Biochemist: The target is a putative 3-ketoacyl-acyl carrier protein reductase from leotiomyceta, possibly just one domain, and the binder is a 91-residue minibinder.

Target: MTDNNIKGRLALITGASGGIGAACARDLAIRGLHLALTYWKNKNALLDVVSKIRALTPETSKLRISIHQVDLSQVDQITRLFDEIRDHHHKHIDILVSNAGYGKRIVNIWYETTRDKIIR

Starting binder: DDDEEEFEKLLKKFGALIIVIRLPKGGGPPRIFVHFPFDDDDDDEDIKKAIKILEVLIKELRKQAKSMGKKKIVDKLDKLLEYLKEIREEL

A model of the two together, with the target as the first chain:
């Protein structure tokens, strides 16, 4: 077992109700992570994402998945989000996927705290 | 490190601002991956807003790491916050 084993850990995925966020949620669920997912306006889209994740495998059906309404432009709502996650999961967040929904071309900037990649 | 490579492929596939923080079981140094999906066409104010949101999220993760006594993670998150501030101020 290595440090890179993320199975059973908790991921926070912001903007999870569609597109890229939903795909991230699916992939992390397949890898065995419990999920805290956020939406702002379209709760039904996020509920559909959760339903589809639970239908993927017997293992994904057992994951702890929480959903949270948050307007990420409001700092106090982000503070509340973390309180909600702590109260629901009783676990620390190990993976953050901050999905702001930008549909533009990618400028790759990588930060790594070991030998792999460093952002200046 | 097959999980790490596949996770990097996932990060590159999605055009979203993504940060991954992995806490090692043995208390060694954390691994932090940051993917910035901004390009020349992005509005600087939209990029600044996205970075500000990320800074707040990281500050909450810093509170978590501090409460856990994870000094090395706190230090790395502080360096990341400094870097993000520099990017934001250059815009």
């Amino acid at each position: 077992m290595t440090d890179n084993n993320i199975k059973g850990r908790l991921a926070l995925i912001t903007g999870a109700s569609g597109g890229i966020g939903a795909a991230c949620a699916r992939d992390l669920a397949i890898r065995g992570l419990h999920l805290a997912l956020t939406y702002w306006k379209n709760k039904n889209a996020l509920l559909d994402v959760v339903s589809k994740i639970r239908a993927l495998t017997p293992e994904t059906s057992k994951l702890r998945i929480s959903i949270h309404q948050v307007d990420l432009s409001q700092v106090d709502q982000i503070t509340r989000l973390f309180d909600e996650i702590r109260d629901h999961h009783h676990k620390h967040i190990d993976i953050l996927v901050s999905n702001a929904g930008y549909g533009k071309r990618i400028v790759n900037i990588w930060y790594e705290t070991t030998r792999d990649k460093i952002i200046r | 490190d097959d999980d790490e490579e596949e996770f990097e492929k996932l990060l590159k596939k999605f055009g979203a601002l993504i940060i991954v923080i992995r806490l090692p079981k043995g208390g060694g140094p954390p691994r932090i991956f940051v993917h910035f999906p901004f390009d020349d066409d992005d509005d600087d104010e939209d990029i600044k807003k996205a970075i500000k949101i990320l800074e707040v999220l990281i500050k909450e993760l810093r509170k978590q790491a501090k409460s856990m006594g994870k000094k090395k993670i706190v230090d790395k998150l502080d360096k990341l916050l400094e870097y993000l501030k520099e990017i934001r101020e250059e815009l």

How does it sit?

Structural biologist: The binder's first strand lies along target I95 and V97, its second beside target Y111 and E112. Its first helix covers target V75, I78, F82 and L96, with binder E60 hydrogen-bonding to target T79. All structures and binding effects here are computed estimates that experiments would have to confirm.

Biochemist: True or false: F7→M/V34→M/D46→G would boost affinity.

Structural biologist: False; predicted affinity stays level. On the second strand, M34 keeps target Y111 and reaches I119. But loop residue M7 lets go of target L28 and I95, and helical G46 loses a backbone hydrogen bond to target Y102. These may cancel, and the start remains the working design.

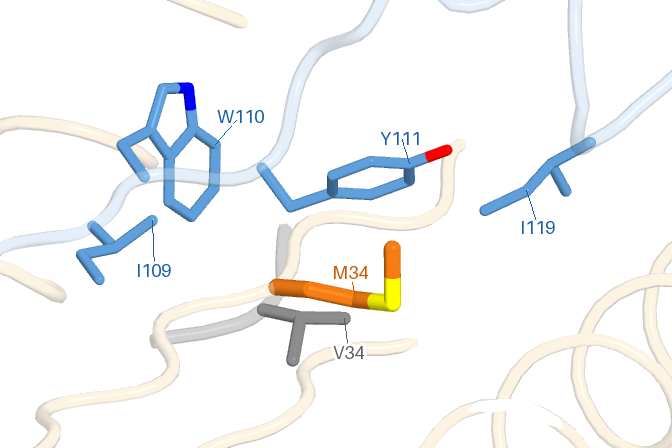
V34→M near target Y111 and I119, with the old side chain gray, the new one orange and target residues blue. The close-ups each come from a single predicted structure, whose polar contacts are dashed; a bond that most other predictions lack is treated as absent in the text.

Biochemist: Could E6→Q/L17→Q/F36→L/D39→E weaken the interaction?

Structural biologist: Unlikely; it should stay similar in the model, so nothing carries forward. Neutral Q6 forfeits a salt bridge to target R31, while loop residue E39 pairs its backbone with target K104 and R105. On the strands, L36 meets target I109 and Q17 stays peripheral.

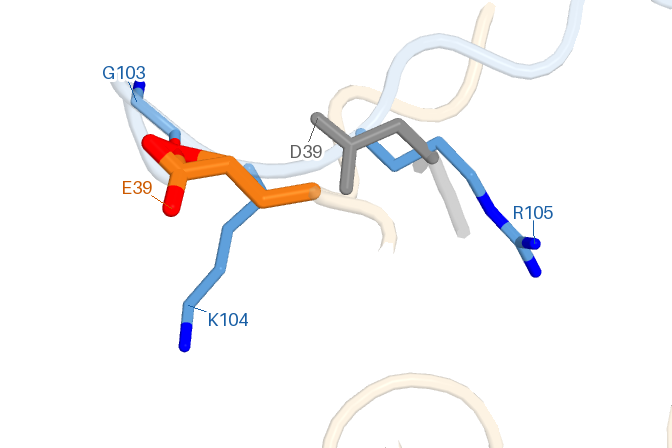
D39→E near target K104 and R105, with the old binder overlaid on the new pose.

Biochemist: Does E6→S/I19→Y/E60→W compromise recognition?

Structural biologist: Yes, predicted recognition suffers badly, and the mutant is dropped. No reliable placement emerges, so its contacts cannot be read. Serine cannot form the salt bridge to target R31, and the strand and helix both gain bulky rings, but any of these could be responsible.

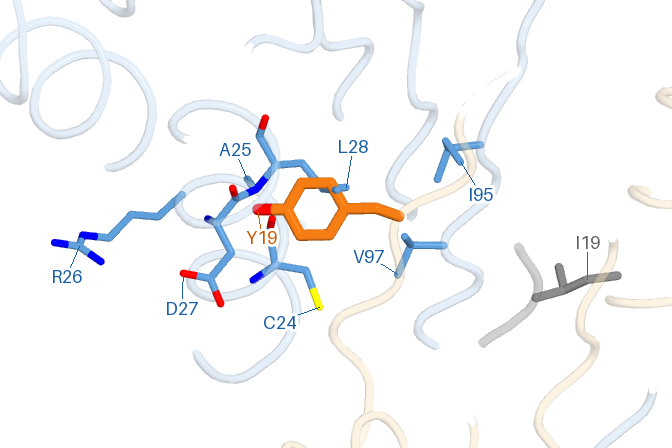
I19→Y near target L28, I95 and V97, with the mutant overlaid on the earlier pose.

Biochemist: True or false: R22→Y/V34→E/D39→N would raise affinity.

Structural biologist: False; computed affinity holds about steady, and the working design stands. The binder repositions, and first-strand Y22 touches target R9 as well as I6. That may offset E34 leaving target Y111 and N39 leaving target K104 and R105.

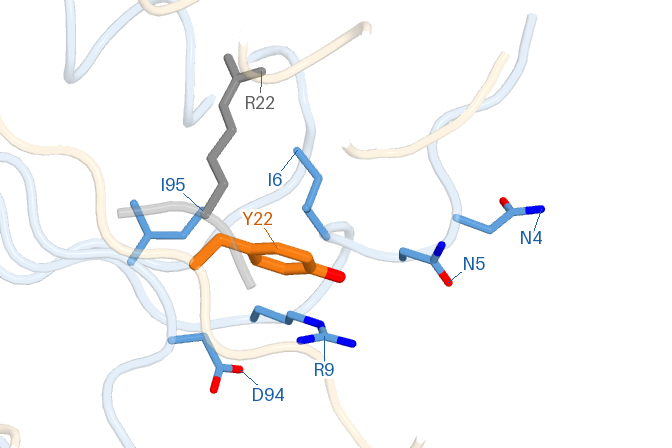
R22→Y near target I6 and R9.

Biochemist: Could E6→Q/D39→K/E60→L weaken binding?

Structural biologist: Yes, it is predicted to weaken greatly, so it is discarded. L60 rests against target I78 and F82 but cannot hydrogen-bond to T79. K39 brings positive charge to an already basic target loop, keeping K104 and losing R105. Q6 appeared earlier in a neutral mutant, so I suspect the other two.

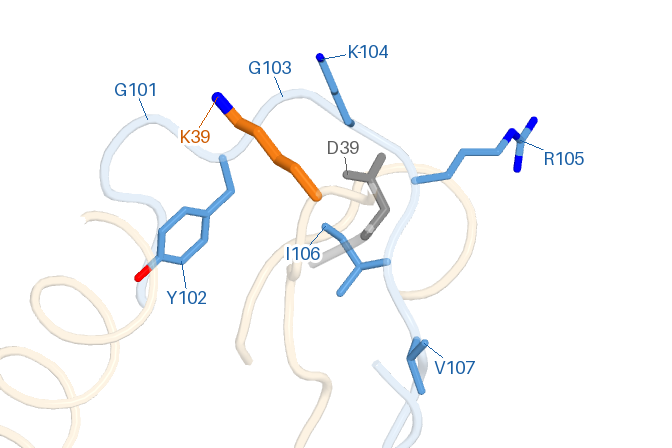
D39→K near target K104 and R105.

Biochemist: Does D1→E/P37→S/F38→V compromise recognition?

Structural biologist: No, modelled recognition is essentially unaffected, and the working design stays. Terminal E1 is off the interface. Where the second strand ends, S37 meets target I106, while the smaller V38 leaves target Y102 and moves its backbone bond from target V107 to R105.

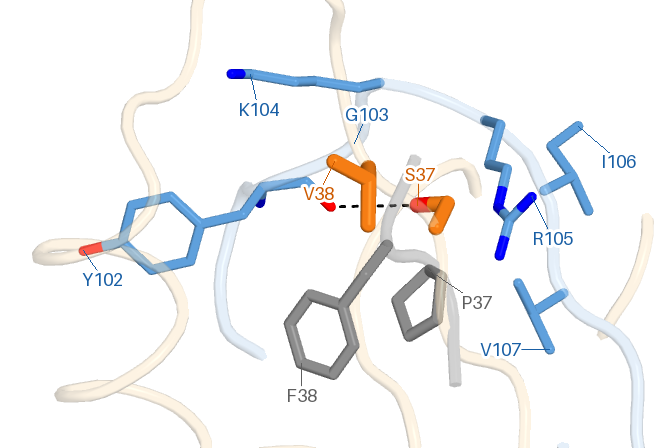
P37→S/F38→V near target Y102, R105, I106 and V107.

Biochemist: True or false: I18→V/R31→E/V56→T/E60→F would improve affinity.

Structural biologist: False; predicted affinity falls sharply, and we keep none of it. F60 spreads across target V75, I78, T79 and F82, without the hydrogen bond. Nearby, the more polar T56 loses target V75. On the strands, shorter V18 only grazes target V97, and charge reversal at 31 breaks the salt bridge to target E112.

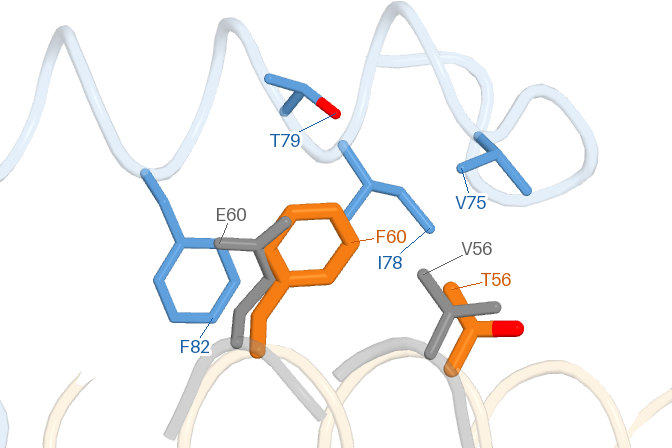
E60→F/V56→T near target V75, I78, T79 and F82.

Biochemist: Could E6→Y/R22→N/F33→K/I53→W weaken the interaction?

Structural biologist: Yes, the prediction is weaker, so the working design stands. Y6 trades its salt bridge for packing around target L28 and R31, N22 hydrogen-bonds to target R9, and helical W53 extends to target S73 and G101. Second-strand K33 gains a salt bridge to target E112 but loses target W110 and the backbone bond to Y111. That loss might outweigh the gains.

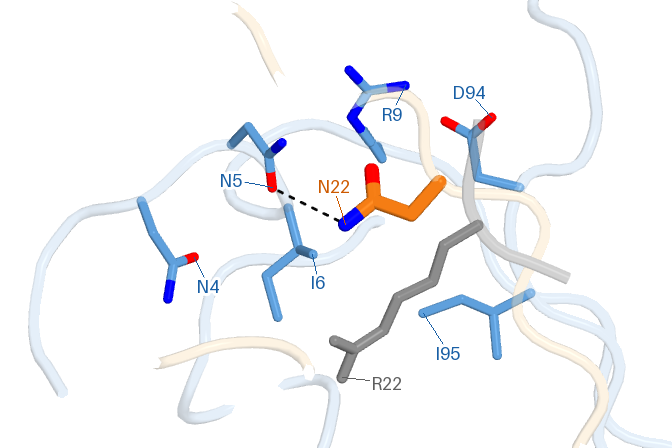
R22→N near target I6 and R9.

Biochemist: Does F14→K/I18→N/R22→D/K25→P compromise recognition?

Structural biologist: No, computed recognition hardly changes, and the mutant is set aside. D22 forms a salt bridge with target R9, and P25 touches that arginine too. The binder resettles, its first strand pairing with the backbone of target D94, L96 and S98. However, K14 and N18 give up hydrophobic contacts around target I20 and V97, respectively, perhaps cancelling the benefit.

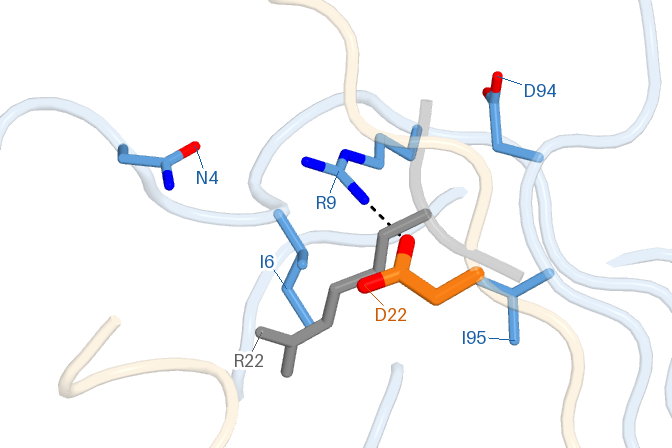
R22→D near target R9.

Biochemist: True or false: E4→L/L23→I/E60→F would boost affinity.

Structural biologist: False; modelled affinity drops steeply, and it is rejected. In the loops, L4 removes a like-charge approach to target E112, and I23 keeps its backbone bond to target R9. Neither looks harmful. F60 again loses the hydrogen bond to target T79, as leucine did, which suggests that greasy contact cannot replace it.

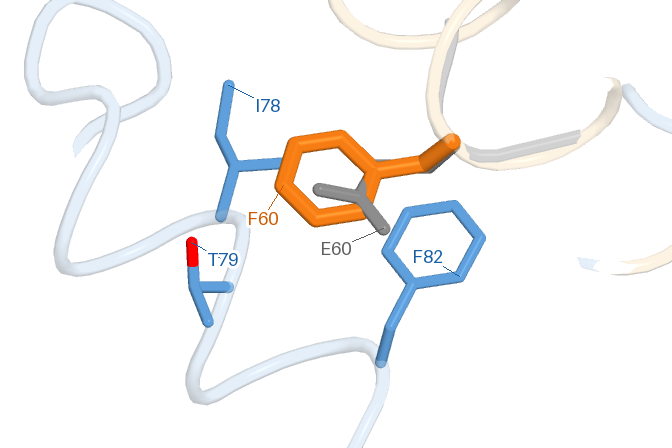
E60→F near target I78, T79 and F82.

Biochemist: Could E6→F/F14→Q/F38→Y weaken binding?

Structural biologist: Unlikely; the model expects it to strengthen, and this becomes the working design. All three lie in loops. F6 exchanges its salt bridge for packing against target D27, L28 and R31. Q14 retains target I20 and C24, and Y38 moves from target Y102 and V107 to I106. The ring at 6 may help, though tyrosine there belonged to a mutant predicted to be weaker.

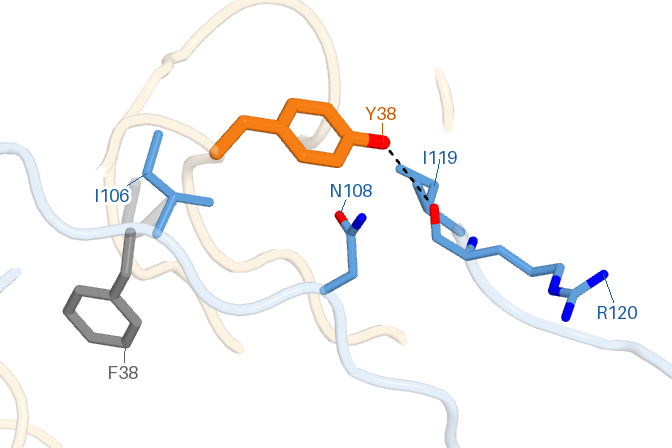
F38→Y near target I106, with the old binder overlaid on the new pose.

Biochemist: Does L11→V/A16→G/R22→D/E60→Q compromise recognition?

Structural biologist: No, predicted recognition improves, and all four carry forward. D22 again bridges to target R9, where the original arginine offered like charge. Q60 preserves the hydrogen bond to target T79, so an acid seems unnecessary there. Loop residue V11 finds target I119, and G16 loosens from target I20 as its strand gains backbone bonds to target S98 and A100. No swap earns sole credit.

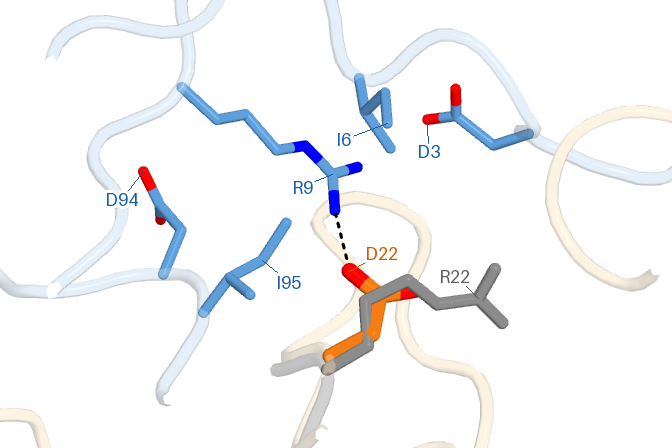
R22→D near target R9.

Biochemist: True or false: F7→V/P37→D/L54→N would raise affinity.

Structural biologist: True, computed affinity goes up, making this the working design. On the first helix, leucine only skimmed target S98, whereas N54 hydrogen-bonds to it, plausibly a better match for a polar partner. D37 stays against target I106, and V7 releases target I6 and I95. The binder also moves, bringing its L17 and I47 against target Y102.

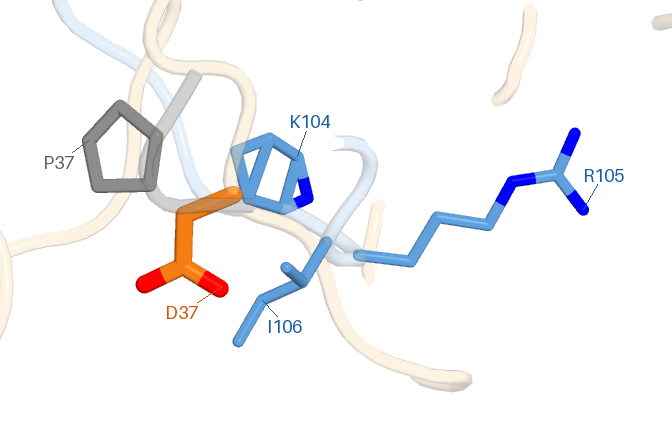
P37→D near target K104, R105 and I106.

Biochemist: Could L17→Y/N54→D/L57→F/Q64→R weaken the interaction?

Structural biologist: Yes, severely by prediction, so it goes no further. D54 still bonds to target S98, and Y17 keeps its backbone bond to target A100 but loses Y102. F57 reaches further among target L12, L72, L81 and L96, while R64 leaves target I93 and bonds to H92. The binder is displaced, its I53 and M68 losing contacts, so the ring may be crowding the helix.

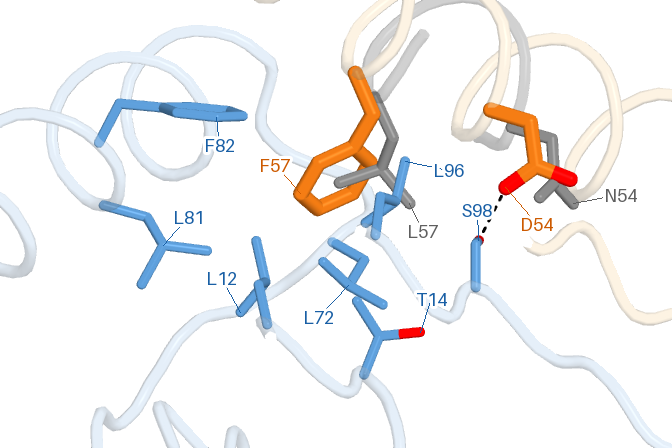
L57→F/N54→D near target L12, F82, L96 and S98.

Biochemist: Does L10→K/D46→E/I87→K compromise recognition?

Structural biologist: No, modelled recognition improves, and it becomes the working design. Loop residue K10 leaves target I20 and just brushes V107, E46 skims target Y102, and second-helix K87 stays clear of the target. The binder readjusts and its D37 gains a backbone bond to target Y102, but the contacts hardly explain the gain.

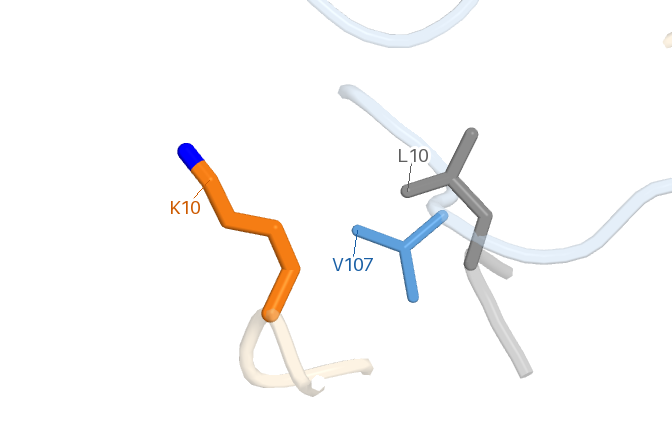
L10→K near target V107, with the old binder overlaid on the new pose.

Biochemist: True or false: E4→L/F36→I/D40→P would improve affinity.

Structural biologist: False; predicted affinity goes down, and the working design stays. None of these positions holds the target firmly before or after, though L4 grazes target I95. The effect may be indirect: the binder slides, and its G16 and D37 lose their backbone bonds to target Y102.

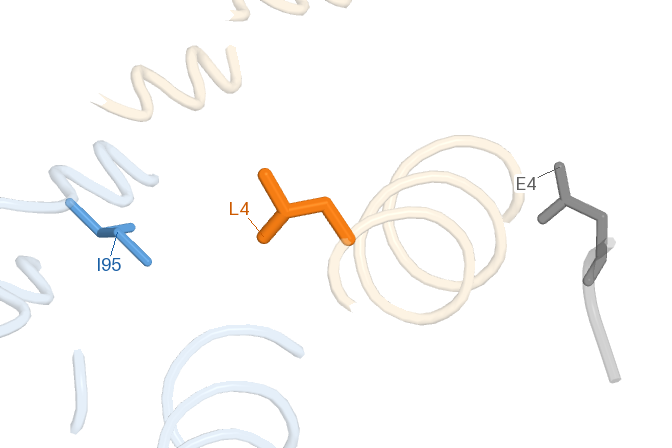
E4→L near target I95, with the old binder overlaid on the new pose.

Biochemist: Could E4→R/G16→P/F33→Y/L61→R weaken binding?

Structural biologist: Yes, it is predicted to weaken drastically, and it is dropped. Helical L61 sat against target I93 and L96; R61 reaches F82 and the I93 backbone, bringing charge into a hydrophobic patch. P16 touches target Y102 without the backbone bond, perhaps because proline lacks an amide hydrogen. Y33 loses target I118, and R4 stays unengaged.

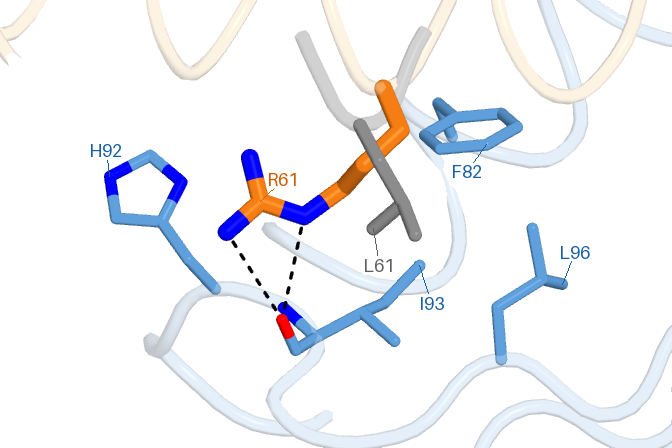
L61→R near target F82, H92, I93 and L96.

Biochemist: Which design comes out best overall?

Structural biologist: The working design that added L10→K/D46→E/I87→K to the earlier retained swaps. Its predicted binding is far better than the start's, with a confidently modelled interface.

Final binder: DDDEEFVEKKVKKQGGLIIVIDLPKGGGPPRIFVHFDYDDDDDDEEIKKAIKINEVLIKQLRKQAKSMGKKKIVDKLDKLLEYLKEKREEL

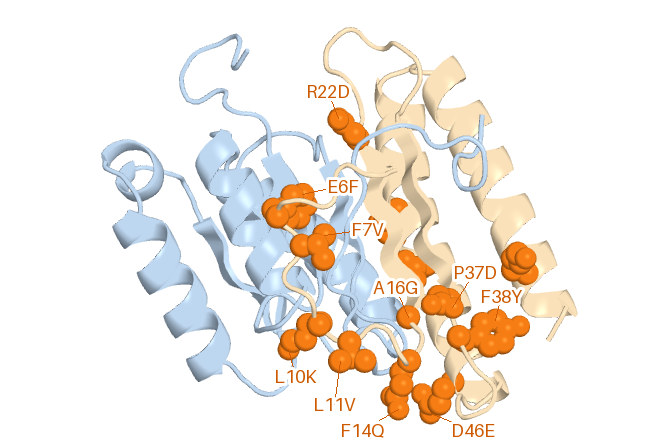
The final complex, with the target pale blue, the binder pale orange and side chains differing from the start as orange spheres.

Biochemist: So what does this target want?

Structural biologist: The predictions favor a strand and a helix working together. Binder residues 19, 21 and 23 pair through their backbones with target S98, L96 and D94, while an acid at 22 meets target R9. Target Y102 takes backbone bonds from binder G16 and D37, and is surrounded by binder Y38, D42, I47 and A50.

Along the helix, they favor aliphatic side chains at 53, 56, 57 and 61, covering target L72, V75, I78, F82, I93 and L96. Polar partners belong among them: asparagine at 54 for target S98, glutamine at 64 for the target I93 backbone, and glutamine or glutamate at 60 for target T79.

The clearest thing to avoid is a hydrophobic residue at 60, since every such mutant is predicted to bind far worse. A ring at 57, arginine at 61 and proline at 16 are also suspect, though each comes with other swaps and none is tested alone.